# Editing a minibinder against a bacterial flavin reductase

The target was a bacterial flavin reductase.

Target sequence: MPFSIADNAVTKAFQNIGNEWALLSAGNEKHFNTMTISWGSLGFIWQQPVITVLVRPQRYTHEFMDEFENFSVSFYDRKYRNALNILGTQSGRDTNKIALSGLTPAFVDGVPTFKDAYLTVIAHRIYRGQMESAGFLIPAVDEEFYPKKDYHTVYFAELVKTVGKNQELVENQ

Starting binder: SKLEKYKKMIDDVIKKMDENNEDANSEGSKFLSGFQSILLKALDGKIDPSKLGLTKEEVEELTEYLEFKKARKFLN

Predicted complex (target, then binder):
């Protein structure tokens, strides 16, 4: 195959995202945000590996996802679950939550992630879609997940780089 | 069973939070996070599951249940 298939680690991580969770991070060395996610996918679209992530419009990360071309999705061993809980049950300010989490920020080609991750995927946005009520062919799903009508923005992104345990997760520039 | 009582407790806390439009700083959210921390310690061998009235397998199931509910409420 002329295109390199994402390695089995990335495939397994996305297949298991509902149980493993992940951190979605966007920004740069001066200013970045992260949030815990448990939804996402890895597929093959436009003749390449493509990941999807979903962000509600009111989340601070949404602003970063719209401003920055690249983002990361990073995965963690279960010993870091409390850190993911802190980052997913926020009260506003991302900076304080990152310090409370105990995770160590790192950057891959300027894209934020954390040294603690066993796997980081760097992604480049291709397409931005907006879910809306009319798109739900099963109305019960709309009712259950969007009672406040805060439909997810869906980002489709090219898988640019995969970094394993600490190999390229140093603070650089 | 003790497992089912814990699951109902989790459901009741979440239902009350939904009814009151409570956020991550609420007493309910702090309770769920504290309970999750205890379950994670039990899975890691730092707390004996029998102190919760549960087997190890039941702690695994309850942890998964709580994490699924928290992910549904807070993460996405």
């Amino acid at each position: 195959m002329p295109f390199s298939i994402a390695d089995n680690a990335v495939t397994k991580a996305f297949q298991n995202i509902g149980n493993e969770w992940a951190l979605l991070s966007a920004g740069n060395e001066k200013h970045f945000n992260t949030m815990t996610i448990s939804w996402g996918s890895l597929g093959f679209i436009w003749q390449q590996p493509v990941i999807t992530v979903l962000v509600r419009p009111q989340r601070y990360t949404h602003e970063f996802m719209d401003e920055f071309e690249n983002f990361s999705v990073s995965f963690y061993d279960r010993k870091y679950r409390n850190a993911l809980n802190i980052l997913g049950t926020q009260s506003g300010r991302d900076t304080n939550k990152i310090a409370l989490s105990g995770l160590t920020p790192a950057f891959v080609d300027g894209v934020p992630t954390f040294k603690d991750a066993y796997l980081t995927v760097i992604a480049h946005r291709i397409y931005r879609g907006q879910m809306e009520s009319a798109g739900f062919l099963i109305p019960a799903v709309d009712e259950e997940f969007y009672p406040k009508k805060d439909y997810h923005t869906v980002y489709f992104a090219e898988l640019v780089k995969t970094v394993g345990k600490n190999q390229e997760l140093v603070e650089n520039q | 069973s003790k497992l089912e009582k814990y699951k109902k407790m989790i459901d009741d806390v979440i239902k009350k939070m939904d009814e009151n439009n409570e956020d991550a700083n609420s007493e309910g959210s702090k309770f769920l996070s504290g309970f999750q921390s205890i379950l994670l310690k039990a899975l890691d061998g730092k707390i004996d599951p029998s102190k919760l009235g549960l087997t190890k397998e039941e702690v695994e199931e309850l942890t998964e249940y709580l994490e699924f509910k928290k992910a549904r409420k807070f993460l996405n």

All structures and binding effects described here came from computer predictions, not measurements.

## 1. R72H/N76F

With R72H/N76F, predicted affinity fell sharply, and no reliable bound structure emerged. In the starting binder, R72 lay against target E144 and F145 and formed a salt bridge with E144. The binder's terminal N76 hydrogen-bonded to target S38 and W39, and through its backbone to R56 and H152. Histidine is shorter than arginine and mostly uncharged, while phenylalanine has no polar side-chain groups, so either edit could have removed an anchor.

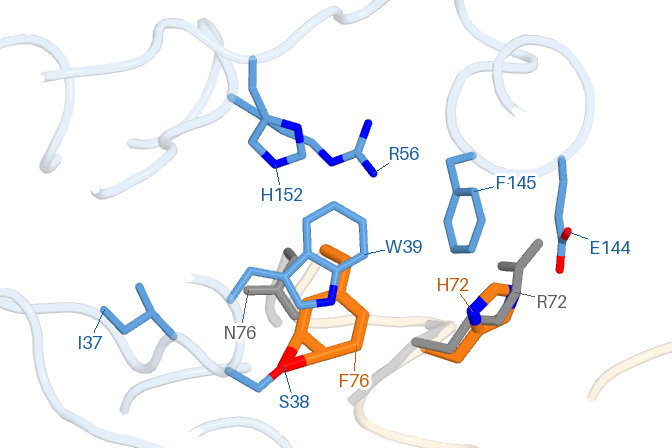
R72H/N76F near target S38, W39, E144 and F145, with old side chains in gray, new ones in orange and target residues in blue. Only one of the repeated predictions is pictured each time, with dashes for its possible hydrogen bonds; the discussion ignores those that don't recur across predictions.

## 2. A24R/K70P

A24R/K70P also brought a steep fall in predicted affinity and left the binding mode uncertain. Binder A24 had rested on target T89, while K70 only grazed N85 and T89. Arginine may have been too bulky for the loop position, and proline, lacking a backbone NH, may have disrupted the binder's third helix.

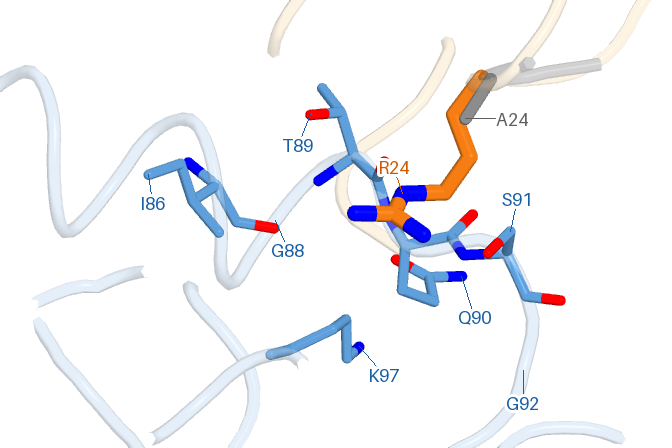
A24R laid onto the earlier pose, near target T89, Q90 and S91.

## 3. A71G/N76M

Predicted affinity dropped heavily for A71G/N76M, again without a trustworthy complex. Glycine removed the binder methyl group that had touched target W21, and it tends to loosen helices. Methionine could not reproduce the asparagine amide's hydrogen bonds around target S38 and W39. Either loss might have been responsible.

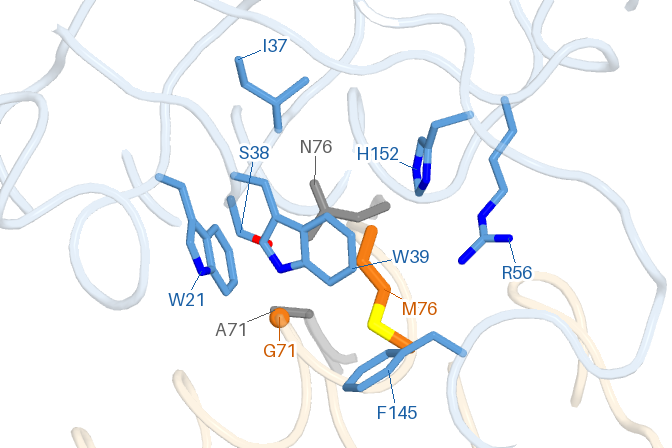
A71G/N76M near target W21, S38 and W39.

## 4. E67V/F74A

E67V/F74A lowered predicted affinity drastically, and the binder could not be placed with confidence. Its E67 had lain against target W21 and paired with the positive charges of R78 and R81, which valine cannot do. That seemed a likely cost, although the binder also gave up the F74 ring that had contacted target T89.

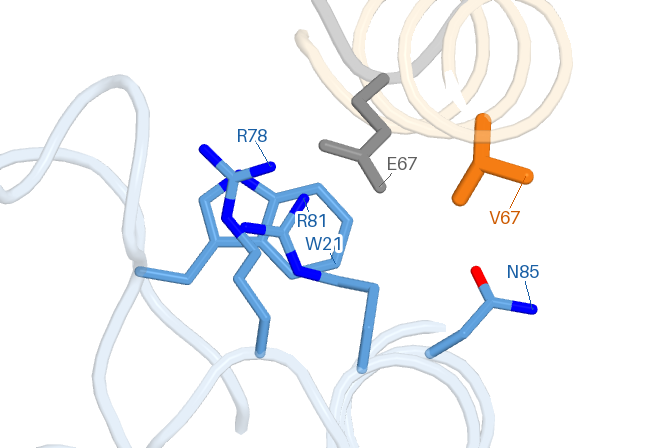
E67V beside target W21, R78 and R81.

## 5. A24V/N25D

For A24V/N25D, predicted affinity rose substantially. Binder V24 kept the contact with target T89, now with a larger hydrophobic side chain. Where N25 had only brushed target S91, D25 nestled against Q90 and S91, hydrogen-bonded to the S91 backbone, and made a backbone-to-backbone bond with T89.

Nearby, binder D23 gained a salt bridge to target R59 and a hydrogen bond to Q58, and binder N21 reached target K148. A better-seated loop apparently outweighed the approach of D25 to the like-charged target D94, along with the loss of binder Q36's hydrogen bond to N85 and binder A71's contact with W21. Both edits were carried forward, and this design became the incumbent.

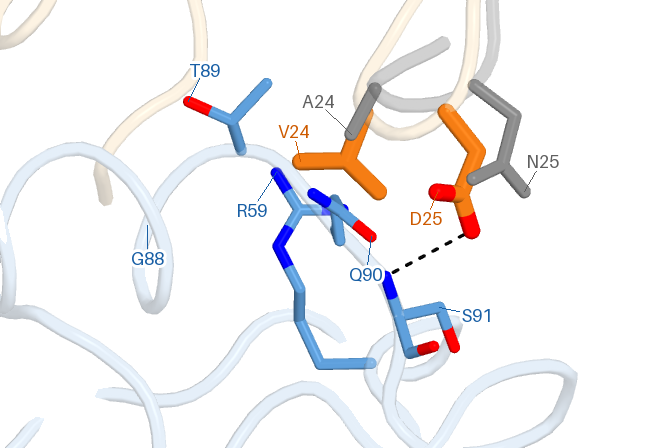
A24V/N25D near target T89, Q90 and S91, with the old binder laid onto the new pose.

## 6. G34E/L75F

Adding G34E/L75F made predicted affinity fall relative to the incumbent. Binder position 34 had no lasting target contact before or after. F75 kept the leucine's contacts with target W21, T36 and G88 and added I37. Some contacts appeared elsewhere, but binder D23 lost its hydrogen bond to target Q58, and binder N76 lost its bond to H152. These mixed changes did not clearly explain the decline.

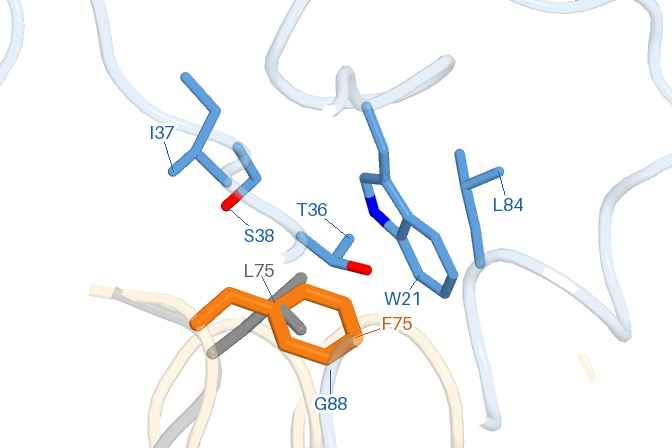
L75F among target W21, T36, I37 and G88.

## 7. Q36L/L75F

Predicted affinity rose with Q36L/L75F. In the incumbent, binder Q36 touched target N85 without a hydrogen bond, so leucine could keep the contact at little polar cost. Binder F75 again extended to target I37. Binder D18, D25 and K70 gained hydrogen bonds to target K148, S91 and T89, respectively, although a few other contacts lapsed.

Since L75F also appeared in design 6, the different outcomes pointed to its partners: G34E may have hurt, Q36L may have helped, or both. Q36L/L75F was retained in the new incumbent.

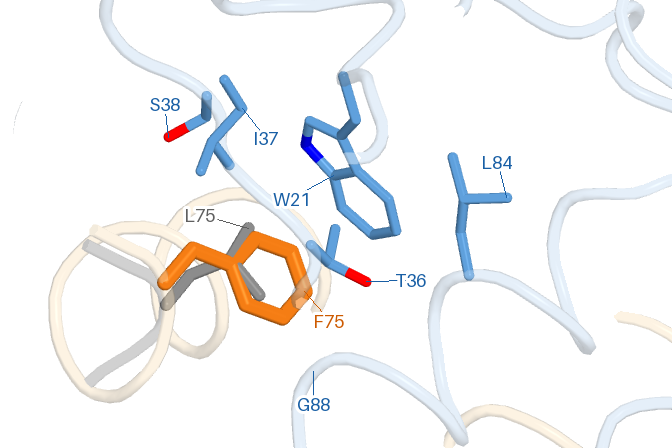
L75F with target W21, T36, I37 and G88 around it.

## 8. I14V/K51E

I14V/K51E left predicted affinity essentially unchanged. Neither binder position engaged the target consistently, before or after, which probably explained why a smaller hydrophobic residue and a charge reversal were tolerated. The incumbent stayed.

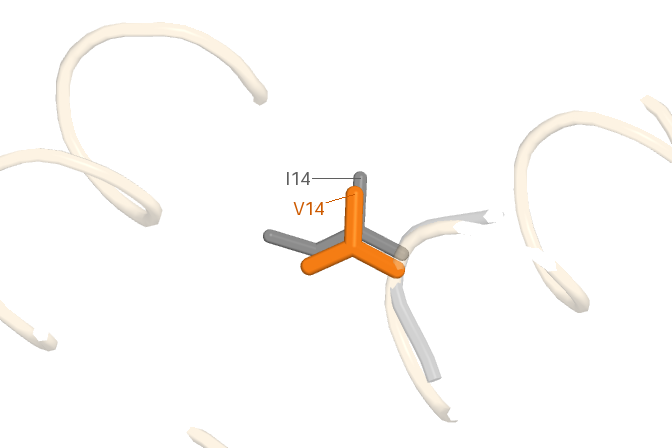
I14V, with no target residue close enough to draw.

## 9. K16Y/N20K

Predicted affinity held about level for K16Y/N20K. Both positions lay in the binder's first helix, and neither the old nor the new side chains made persistent target contacts. These edits were not kept.

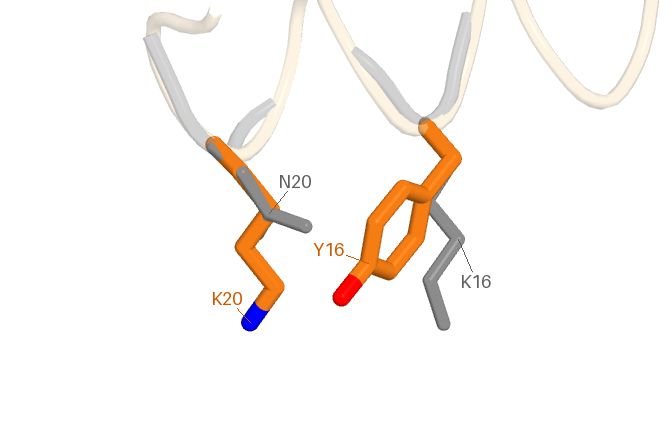
K16Y/N20K, with no target residue near enough to show.

## 10. S33W/N76Q

A large fall in predicted affinity followed S33W/N76Q. Binder W33 added contact with target I86 but lost the serine's side-chain hydrogen bond to N85. Binder Q76 still bonded to target S38, but no longer to the backbone of S38 and W39, and its own backbone switched from H152 to R56. Glutamine's extra methylene plausibly put the amide out of register, though the bulky tryptophan could also have contributed.

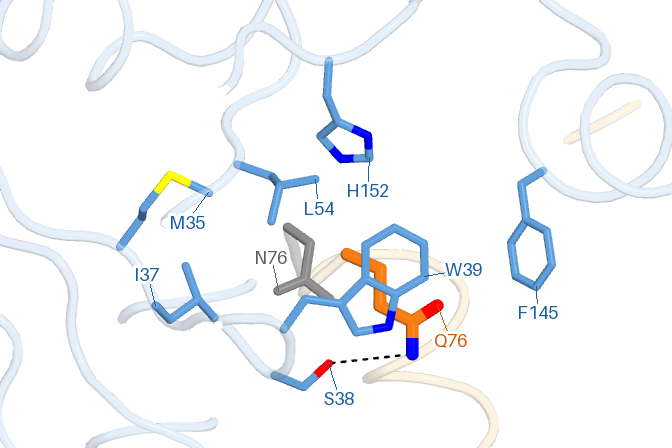
N76Q near target S38, W39 and H152.

## 11. V24T/D25R

V24T/D25R reduced predicted affinity. Binder T24 no longer held the valine's contacts with target T89 and Q90. Binder R25 lost the aspartate's network along target T89 to S91 and sat near K148, another positive charge. The salt bridge from binder D23 to target R59 also disappeared, suggesting that the loop as a whole had slipped.

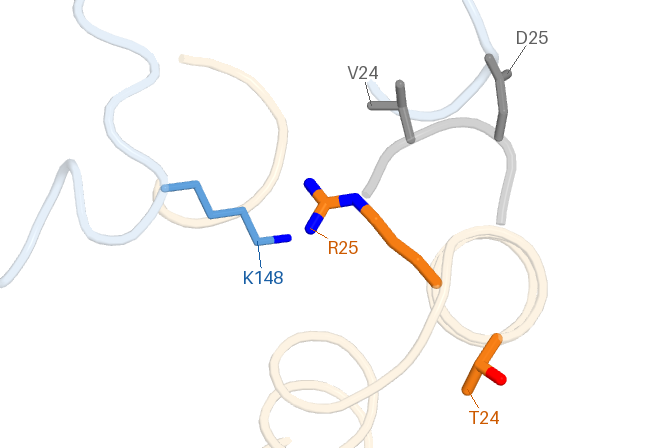
V24T/D25R with target K148, the old binder laid onto the new pose.

## 12. L36N/S37L

With L36N/S37L, predicted affinity went down. Yet binder N36 added a hydrogen bond to target N85, and L37 settled against target N82, which serine had only skimmed. Meanwhile, binder D18, D25 and S33 lost hydrogen bonds to target K148, S91 and N85, respectively. Those losses, or asparagine's poorer helix propensity, may have outweighed the local gains.

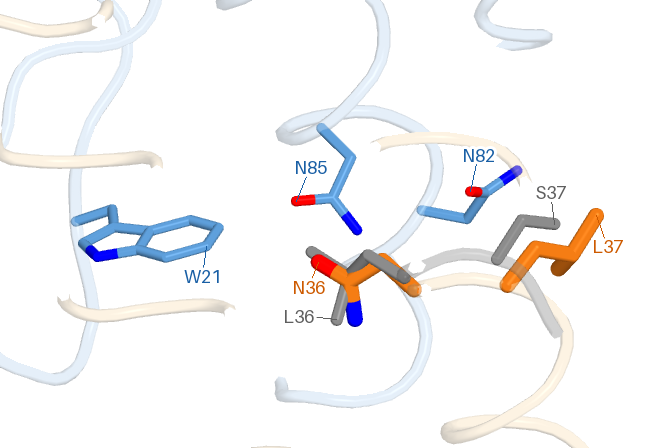
L36N/S37L beside target N82 and N85.

## 13. S33D/F74L

S33D/F74L made no appreciable difference to predicted affinity. Binder D33 preserved the serine's hydrogen bonds to target N85 and its contact with T89. In the incumbent, binder F74 bonded to target R59 through its backbone, which leucine did too. The ring thus seemed dispensable here, lending some support to E67V as the problem in design 4. The incumbent was retained.

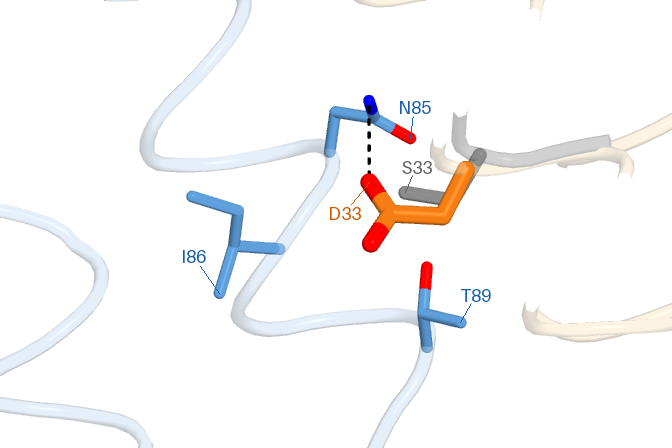
S33D next to target N85, I86 and T89.

## 14. E67Y/K73V

Predicted affinity fell a long way with E67Y/K73V. Binder Y67 stayed against target W21 and hydrogen-bonded to it and to the G18 backbone, but the salt bridges to R78 and R81 were gone. Binder V73 gained a backbone bond to target R59, which lysine had hardly reached. As in design 4, losing the negative charge was a plausible cause, although valine also suits helices poorly.

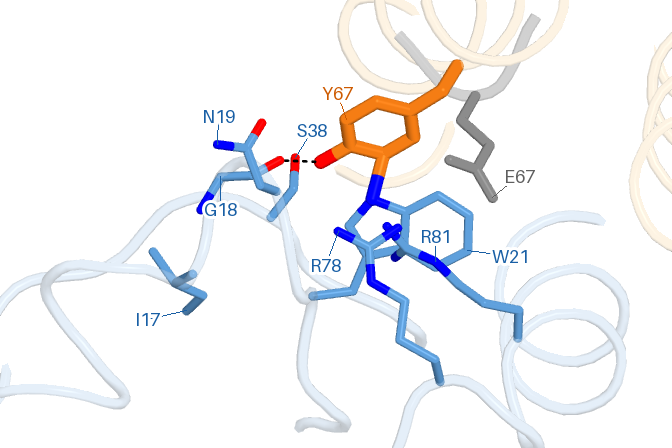
E67Y near target G18, W21, R78 and R81.

## 15. V24A/S33N

V24A/S33N led to a fall in predicted affinity. Binder A24 still touched target T89 but not Q90. In the same loop, D25 lost its backbone bond to target T89, and D23 its salt bridge to R59. Binder N33 hydrogen-bonded to target T89 instead of N85. Valine may have helped seat the loop, but the edit at 33 prevented a clean attribution.

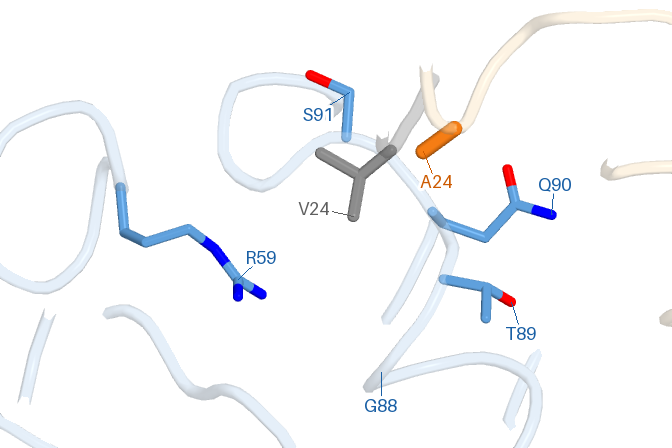
V24A near target R59, T89 and Q90.

## The best design and what this target wants

Design 7 finished best, carrying A24V/N25D/Q36L/L75F, with a confidently modelled interface and predicted affinity far above the start.

Final binder: SKLEKYKKMIDDVIKKMDENNEDVDSEGSKFLSGFLSILLKALDGKIDPSKLGLTKEEVEELTEYLEFKKARKFFN

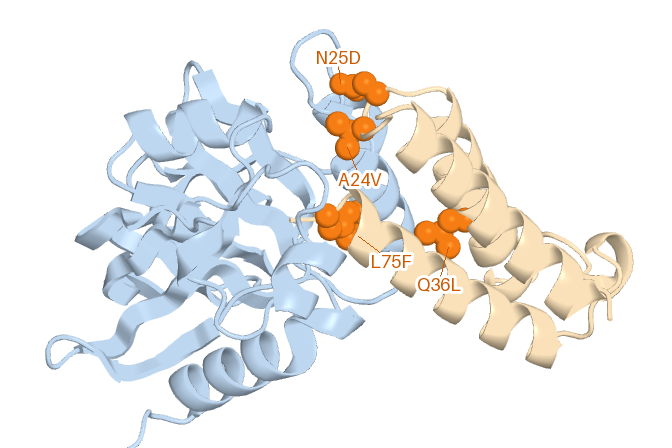
The final complex, with the target in pale blue, the binder in pale orange and the side chains that differ from the start as orange spheres.

Because edits came in pairs, preferences at single positions remain inferences. The predictions favor a binder loop with a compact hydrophobic valine at 24 against target T89 and Q90, aspartate at 25 bonding to S91, and D23 paired with target R59. Around target N85, they favor a small polar residue at binder position 33 that keeps the hydrogen bonds (serine or aspartate, rather than asparagine or tryptophan) and leucine at 36.

Toward the binder's C-terminus, they favor glutamate at 67 for target R78 and R81, and a hydrophobic residue at 75 against target W21, T36 and G88, where phenylalanine also reaches I37. Asparagine at 76 appears well matched to target S38 and W39. Arginine at 72 complements target E144, though it was replaced only once, alongside N76.

The predictions argue against neutralizing binder position 67, putting longer or nonpolar side chains at 76, placing arginine at 24 or 25, and introducing proline or glycine into the third helix. Edits at binder positions 14, 16, 20 and 51, which lacked stable target contacts, offered no predicted gain.